Student: The target is DNA-directed RNA polymerase subunit omega from Planctomycetota: MIEALKSDEIVNKVGGRFKLTALIQKRMLELMDGARPLIERDDRMTDLEVVIQEVLQDKLTIDYAASGLAEPE

The starting antibody Fv is: VH: EVQLVESGGGLVQPGRSLTLSCGASGFTFSSYAMHWVRQAPGKGLEWVSGIEHDGSDTGYADSVKGRFIISRDNAKNSLYLHMRSLTAEDTALYYCAKLPFPFDSDENAENYWGQGTLVTVSS VL: QSVLTQPPSVSAAPGQKVAISCSGSTSNIGRFDVSWYQQFPGTAPKLLLYDNNKRASGIPDRFSGSKSGTSATLGITGLQTGDEAVYFCSTGDLRRLGILFGGGTKLTVL

Backbone model:
Amino acid sequence: MIEALKSDEIVNKVGGRFKLTALIQKRMLELMDGARPLIERDDRMTDLEVVIQEVLQDKLTIDYAASGLAEPE
Amino acid sequence: EVQLVESGGGLVQPGRSLTLSCGASGFTFSSYAMHWVRQAPGKGLEWVSGIEHDGSDTGYADSVKGRFIISRDNAKNSLYLHMRSLTAEDTALYYCAKLPFPFDSDENAENYWGQGTLVTVSS
Amino acid sequence: QSVLTQPPSVSAAPGQKVAISCSGSTSNIGRFDVSWYQQFPGTAPKLLLYDNNKRASGIPDRFSGSKSGTSATLGITGLQTGDEAVYFCSTGDLRRLGILFGGGTKLTVL
Repeated sequence: MIEALKSDEIVNKVGGRFKLTALIQKRMLELMDGARPLIERDDRMTDLEVVIQEVLQDKLTIDYAASGLAEPE
Repeated sequence: EVQLVESGGGLVQPGRSLTLSCGASGFTFSSYAMHWVRQAPGKGLEWVSGIEHDGSDTGYADSVKGRFIISRDNAKNSLYLHMRSLTAEDTALYYCAKLPFPFDSDENAENYWGQGTLVTVSS
Repeated sequence: QSVLTQPPSVSAAPGQKVAISCSGSTSNIGRFDVSWYQQFPGTAPKLLLYDNNKRASGIPDRFSGSKSGTSATLGITGLQTGDEAVYFCSTGDLRRLGILFGGGTKLTVL
């Protein structure tokens, strides 16, 4: 488990753990499809680590996290 | 002694609504995210929905999104699942649970499950 | 509906060992840690393993787990008749919010 996911910082930045999970899922699929990382990528970084750094470095917006997600009323 | 007790299941017709309840005791309910997981007769487990400790964030499986609403009342140590537009595919034993969630801290690998409440959707 | 494939059943004699497989894909087991649950008839599931190979509190070391590529394995040695249960794997999935469960494997100890 990546250490950054265990902290409140990333969860609070996105606005909730379920929102964070959805954002990570969406962005990881984009990276799998060949999207360019929005941060400098070390050869050893997994796609998940890239997405987490993209969030922590404010490369992804909260509107991005919400896109394609249905919220309850 | 930790207890999670589900109630509110029963037989309902397709298209109808039903609300499940879960009463919690023996742990600090308001400190933990909670989940509903269901198991169709003779089948595997399916995560249905989850809610953060304070109710500020919720998640739903695609199969129930738009039809089910999870909520909690921390003052009553209670978790709820409001189910609308039920179909036969929703027939299952519904569990209230405290579970590790993907991307959660795993420092406490404890999990708690209730006994389940049966929902049968049939004409 | 289950994208995690487990054999429907396995069996072995007391004292023997079994391995229960869980096959997934790069979108689930290939990316996320695996947990294993034990379920006795008429009861709720119970966590056995988390983080691929870590035992939950009170689980004896004859229960073990491993993961390779897109597959995970639950190993049980020194089988006892009390181990008869259904065993489920679980993990996250890039395509689905929440927790994904395998279809379950019924273990019979003869």

All structures and outcomes here are computed predictions, and none comes from an experiment.

Numbering each chain sequentially, what does light-chain D33→W do?

Tutor: The design is predicted to bind more tightly and becomes the parent sequence. In CDR-L1, D33 has no lasting contact, whereas tryptophan reaches target I2, L5 and L48. A large ring probably suits this hydrophobic patch better than a short acid.

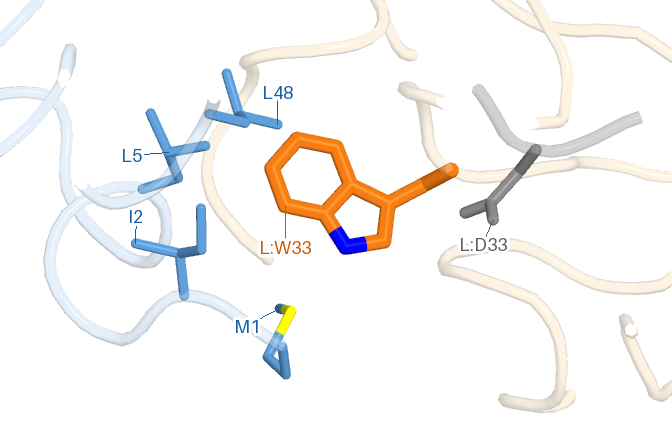
Light-chain D33→W beside target I2, L5 and L48, with the old side chain gray, the new one orange and target residues blue. Each close-up shows one of several predicted models, with close polar atoms joined by dashes; the text counts only contacts that most of the models share.

Student: What about light-chain L94→E with R95→S?

Tutor: Predicted binding is far weaker, and no reliable pose emerges. In CDR-L3, L94 lies against target M28, L29 and M32, while R95 only grazes the target. A charge on that greasy surface is the likelier culprit, though the mutations are not separated.

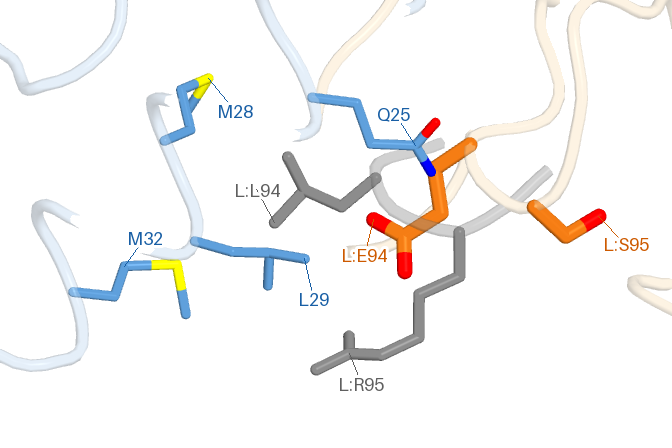
Light-chain L94→E and R95→S with target Q25, M28, L29 and M32.

Student: And heavy-chain S105→P?

Tutor: The predicted effect is negative. This CDR-H3 serine touches target K6 and forms a backbone hydrogen bond with target L5. Proline meets only target M1, and its lack of a backbone NH may explain the missing bond.

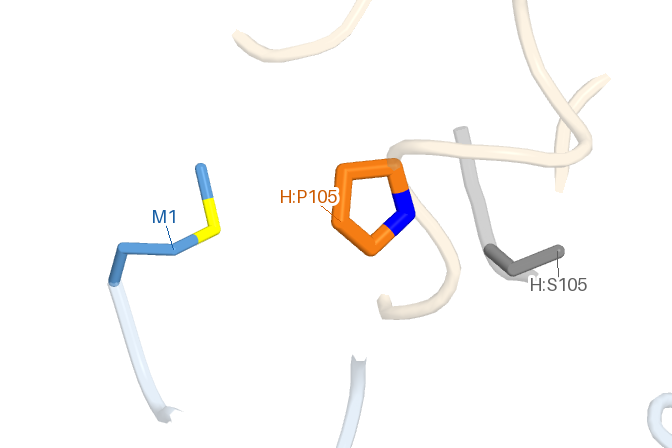
Heavy-chain S105→P near target M1, with the earlier binder overlaid on the new pose.

Student: How does heavy-chain F103→L fare with D106→N?

Tutor: This design is predicted to bind more weakly. F103, in CDR-H3, nestles among target L5, L20, T21 and I24, but leucine retains only I24. D106 merely brushes target K6, and asparagine makes no lasting contact, so I suspect the lost ring matters more.

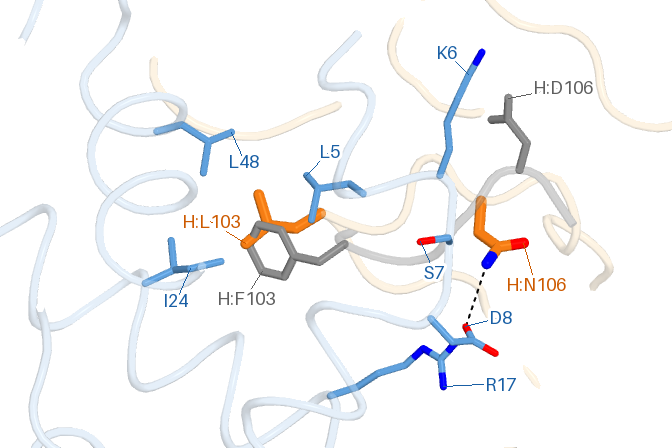
Heavy-chain F103→L and D106→N near target L5, K6 and I24.

Student: Suppose we combine heavy-chain D104→E and N108→I with light-chain L97→Y?

Tutor: The predicted effect is positive, and all three enter the parent sequence. Light-chain L97 touches target T21, while tyrosine also covers target F18 and A22 and hydrogen-bonds to the F18 backbone. Heavy-chain E104 keeps the salt bridge to target R17, and I108 gives up a hydrogen bond to target D8. The tyrosine's ring and hydroxyl plausibly help, but its share is not isolated.

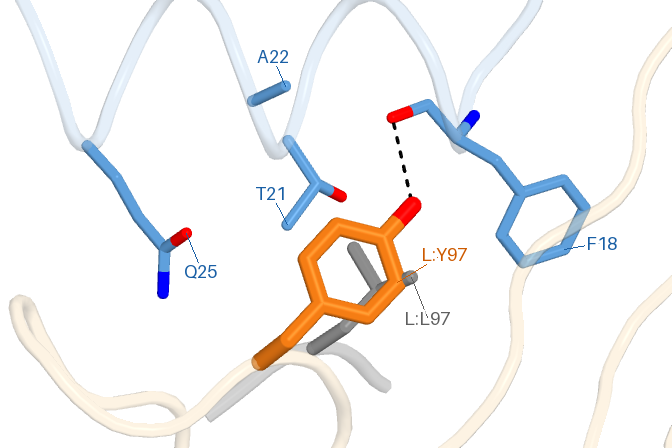
Light-chain L97→Y with target F18, T21 and A22.

Student: What happens with light-chain R95→K?

Tutor: Predicted binding is about the same, so the parent sequence stays. Both long, basic side chains rest against target L29, which suggests little to choose between them.

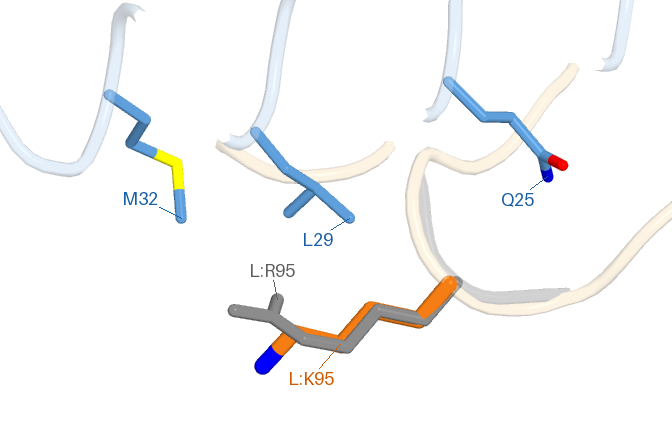
Light-chain R95→K beside target L29.

Student: And light-chain G98→S?

Tutor: It is predicted to bind more weakly. This CDR-L3 glycine grazes target T21, and serine forms no persistent contact. The contacts don't explain the decline, though the loop may need glycine's flexibility.

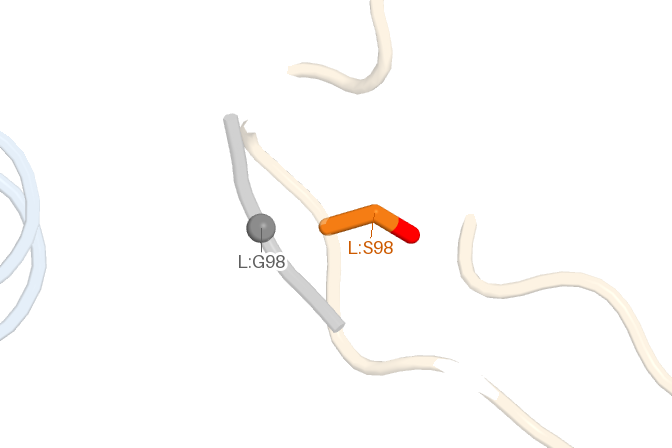
Light-chain G98→S, with no target residue near enough to draw.

Student: How about heavy-chain F103→W with light-chain R31→K and D93→T?

Tutor: Together they have a negative predicted effect. Tryptophan extends beyond target T21 and I24 to L5, V11, R17, L20 and L48, and hydrogen-bonds to T21. Light-chain K31 preserves the salt bridge to target D47, and T93 the backbone bond to target Q25. However, heavy-chain H35 loses target F18, and heavy-chain D57 loses its bond to the target R17 backbone. The bulkier ring may gain its contacts at their expense.

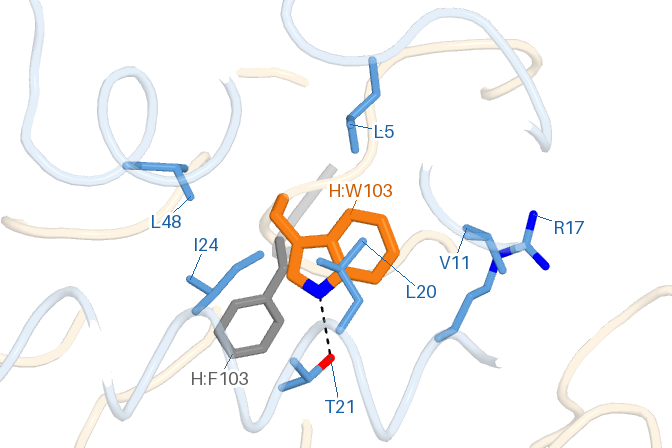
Heavy-chain F103→W among target L5, V11, R17, L20, T21, I24 and L48.

Student: What does heavy-chain F103→N do alone?

Tutor: The design is predicted to bind far more weakly. The ring against target T21 and I24 is gone, and no dependable pose remains. A small polar amide presumably cannot fill this largely hydrophobic site.

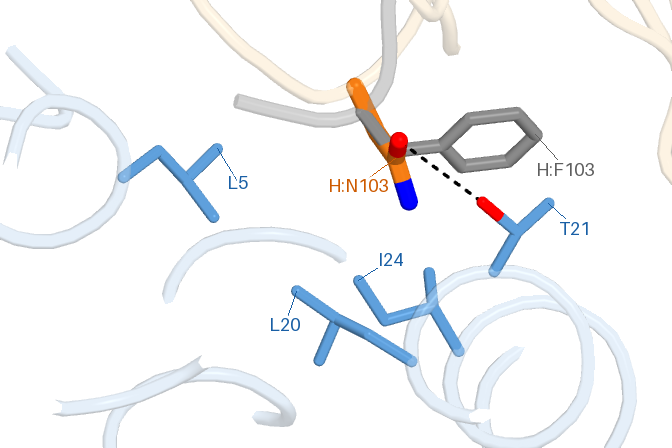
Heavy-chain F103→N with target L5, L20, T21 and I24.

Student: What about heavy-chain D57→E with light-chain F32→Y and D93→E?

Tutor: The predicted effect is strongly negative. In CDR-H2, D57 hydrogen-bonds to the backbone of target R17, F18 and K19 and forms a salt bridge with K19. Glutamate keeps only a contact with F18, and heavy-chain E52 loses its salt bridge to R17. The light-chain replacements retain their contacts, so the longer acid probably misfits despite its identical charge.

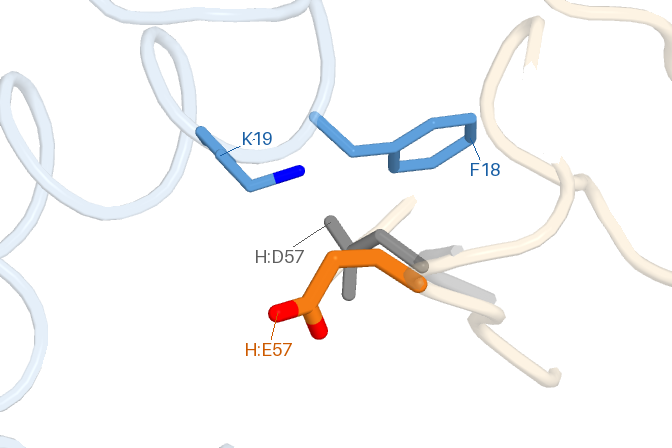
Heavy-chain D57→E near target F18 and K19, with the earlier binder overlaid on the new pose.

Student: And heavy-chain F101→G?

Tutor: Much weaker binding is predicted. This CDR-H3 ring leans on target R17, while glycine holds nothing steadily. The pose shifts and heavy-chain E52 loses its salt bridge to R17, suggesting that the ring supports the surrounding polar network.

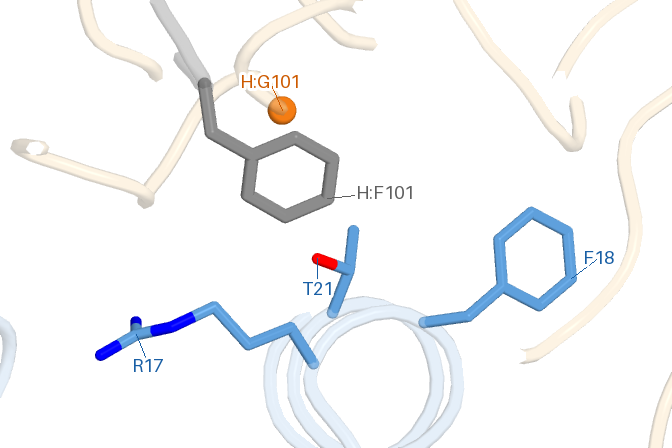
Heavy-chain F101→G with target R17, F18 and T21.

Student: How do heavy-chain D57→W and E104→H fare?

Tutor: The pair is predicted to bind more weakly. In a shifted pose, W57 touches target F18, K19, A22 and A66 but lacks aspartate's hydrogen bonds and salt bridge. H104 contacts target L5, V11 and R17, yet the salt bridges to R17 from heavy-chain positions 104 and 52 both vanish. The new contacts apparently cannot replace the charge pairing.

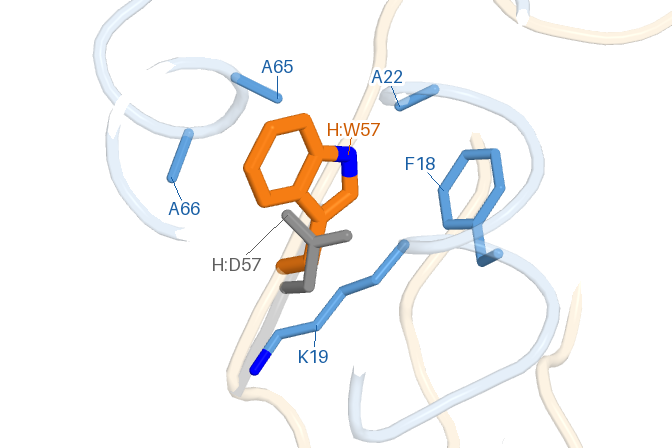
Heavy-chain D57→W near target F18, K19, A22 and A66, with the earlier binder overlaid on the new pose.

Student: What about heavy-chain F103→V with light-chain T26→M?

Tutor: The design is predicted to bind far more weakly and has no trustworthy pose. Light-chain T26 only skims target M32, while heavy-chain F103 sits against target T21 and I24. Valine is hydrophobic but probably too short, although the methionine may also contribute.

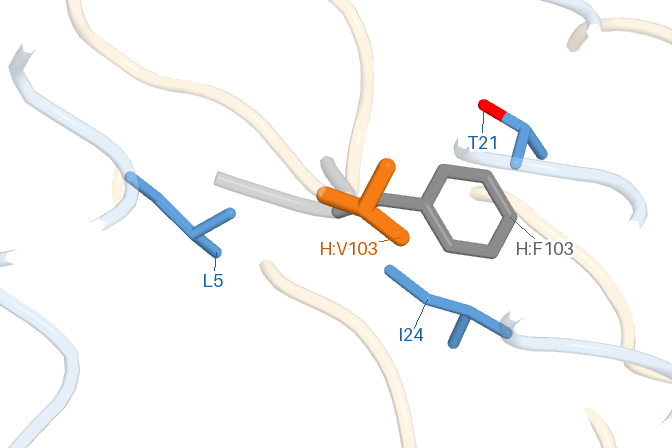
Heavy-chain F103→V with target L5, T21 and I24.

Student: And heavy-chain E104→D with light-chain G92→L?

Tutor: Tighter binding is predicted, making this the parent sequence. Heavy-chain position 104 returns to aspartate and still pairs with target R17. In CDR-L3, leucine reaches target T21 where glycine had no stable contact, and heavy-chain F101 also gains T21. Filling that space may help, but neither mutation appears alone.

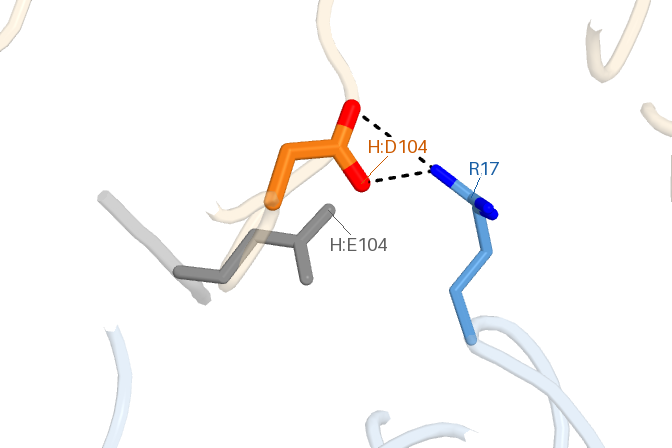
Heavy-chain E104→D beside target R17, with the earlier binder overlaid on the new pose.

Student: What follows from heavy-chain I51→E and D57→N with light-chain L94→Q?

Tutor: The predicted effect is strongly negative, leaving no reliable pose. Heavy-chain I51 hardly meets target F18, but N57 lacks the charge that pairs with target K19, and light-chain Q94 puts a polar group where leucine meets target M28, L29 and M32. Any of these mutations could be responsible.

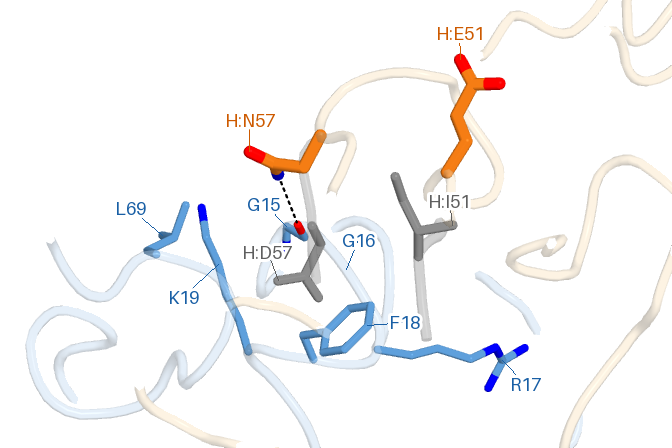
Heavy-chain D57→N and I51→E near target G16, R17, F18 and K19.

Student: How about heavy-chain F103→M with light-chain Y97→E?

Tutor: This combination is predicted to bind more weakly. Methionine keeps target L5, T21 and I24 but loses L48. Glutamate only brushes target Q25, giving up tyrosine's contacts with target F18, T21 and A22 and its hydrogen bond. Losing either ring could account for the result.

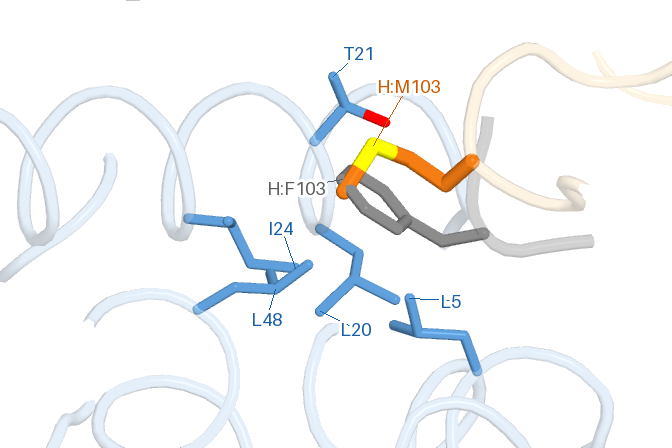
Heavy-chain F103→M with target L5, T21, I24 and L48.

Student: And light-chain R95→Y?

Tutor: The predicted effect is roughly neutral, and arginine stays. Tyrosine lies against target L29 as arginine does, so a positive charge seems unnecessary here.

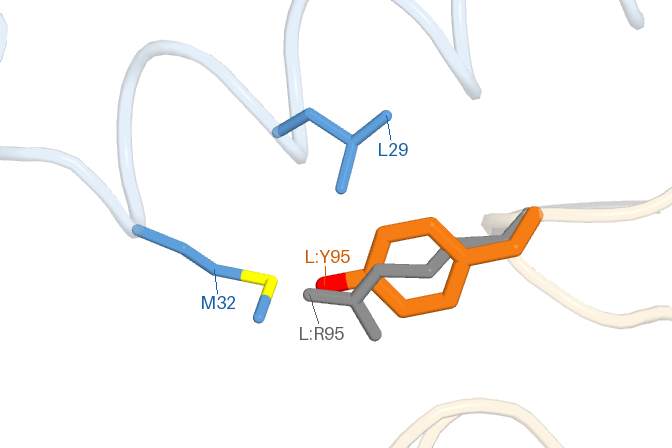
Light-chain R95→Y with target L29 and M32.

Student: What do heavy-chain P102→N and light-chain F32→H do?

Tutor: They are predicted to weaken binding. Heavy-chain P102 grazes target T21 and light-chain F32 touches target M28, but neither replacement holds a contact. Light-chain W33 also loses target I2, and light-chain L92 loses T21. The proline and phenylalanine may help position their neighbours.

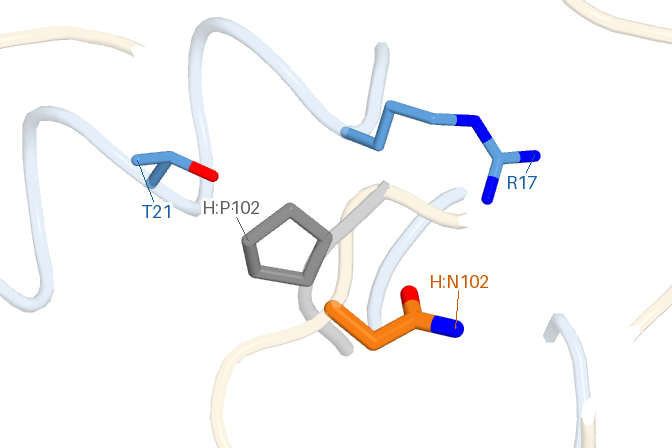
Heavy-chain P102→N with target R17 and T21.

Student: Which design is best overall?

Tutor: The one carrying light-chain D33→W, G92→L and L97→Y with heavy-chain N108→I. It is predicted to bind far more tightly than the start, with a confidently modelled interface: VH: EVQLVESGGGLVQPGRSLTLSCGASGFTFSSYAMHWVRQAPGKGLEWVSGIEHDGSDTGYADSVKGRFIISRDNAKNSLYLHMRSLTAEDTALYYCAKLPFPFDSDEIAENYWGQGTLVTVSS VL: QSVLTQPPSVSAAPGQKVAISCSGSTSNIGRFWVSWYQQFPGTAPKLLLYDNNKRASGIPDRFSGSKSGTSATLGITGLQTGDEAVYFCSTLDLRRYGILFGGGTKLTVL

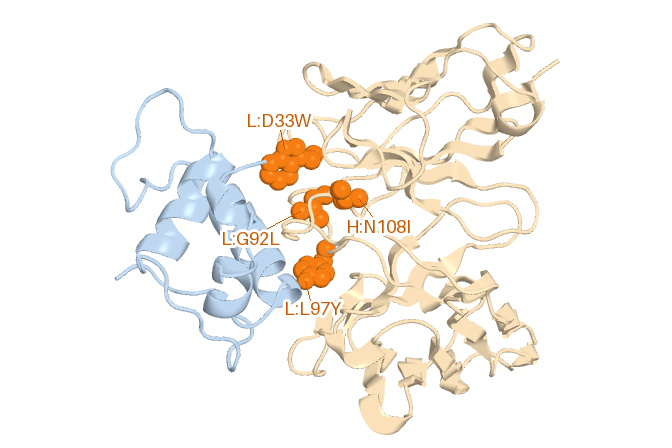
The final complex, with the target pale blue, the binder pale orange and side chains differing from the start as orange spheres.

Student: So what does this target want from a binder?

Tutor: The predictions favor acids facing its basic residues: heavy-chain E52 and an acid at 104 for target R17, and the short heavy-chain D57 for target K19 and the nearby backbone. Heavy-chain F101 appears to brace this region.

They also favor well-fitted hydrophobic side chains: light-chain W33 against target I2, L5 and L48, heavy-chain F103 against target L5, T21, I24 and L48, and light-chain F32 and L94 around target M28. Light-chain Y97 and L92 cover the surface around target T21, though each arrives with other mutations. Light-chain position 95 accepts arginine, lysine or tyrosine.

The predictions argue against removing the ring at heavy-chain 101, proline at heavy-chain 105 and serine at light-chain 98. Every design replacing heavy-chain F103 or D57, or making light-chain 94 polar, also fares worse, though most carry other mutations. Extra contacts seem worthwhile when the existing polar network survives.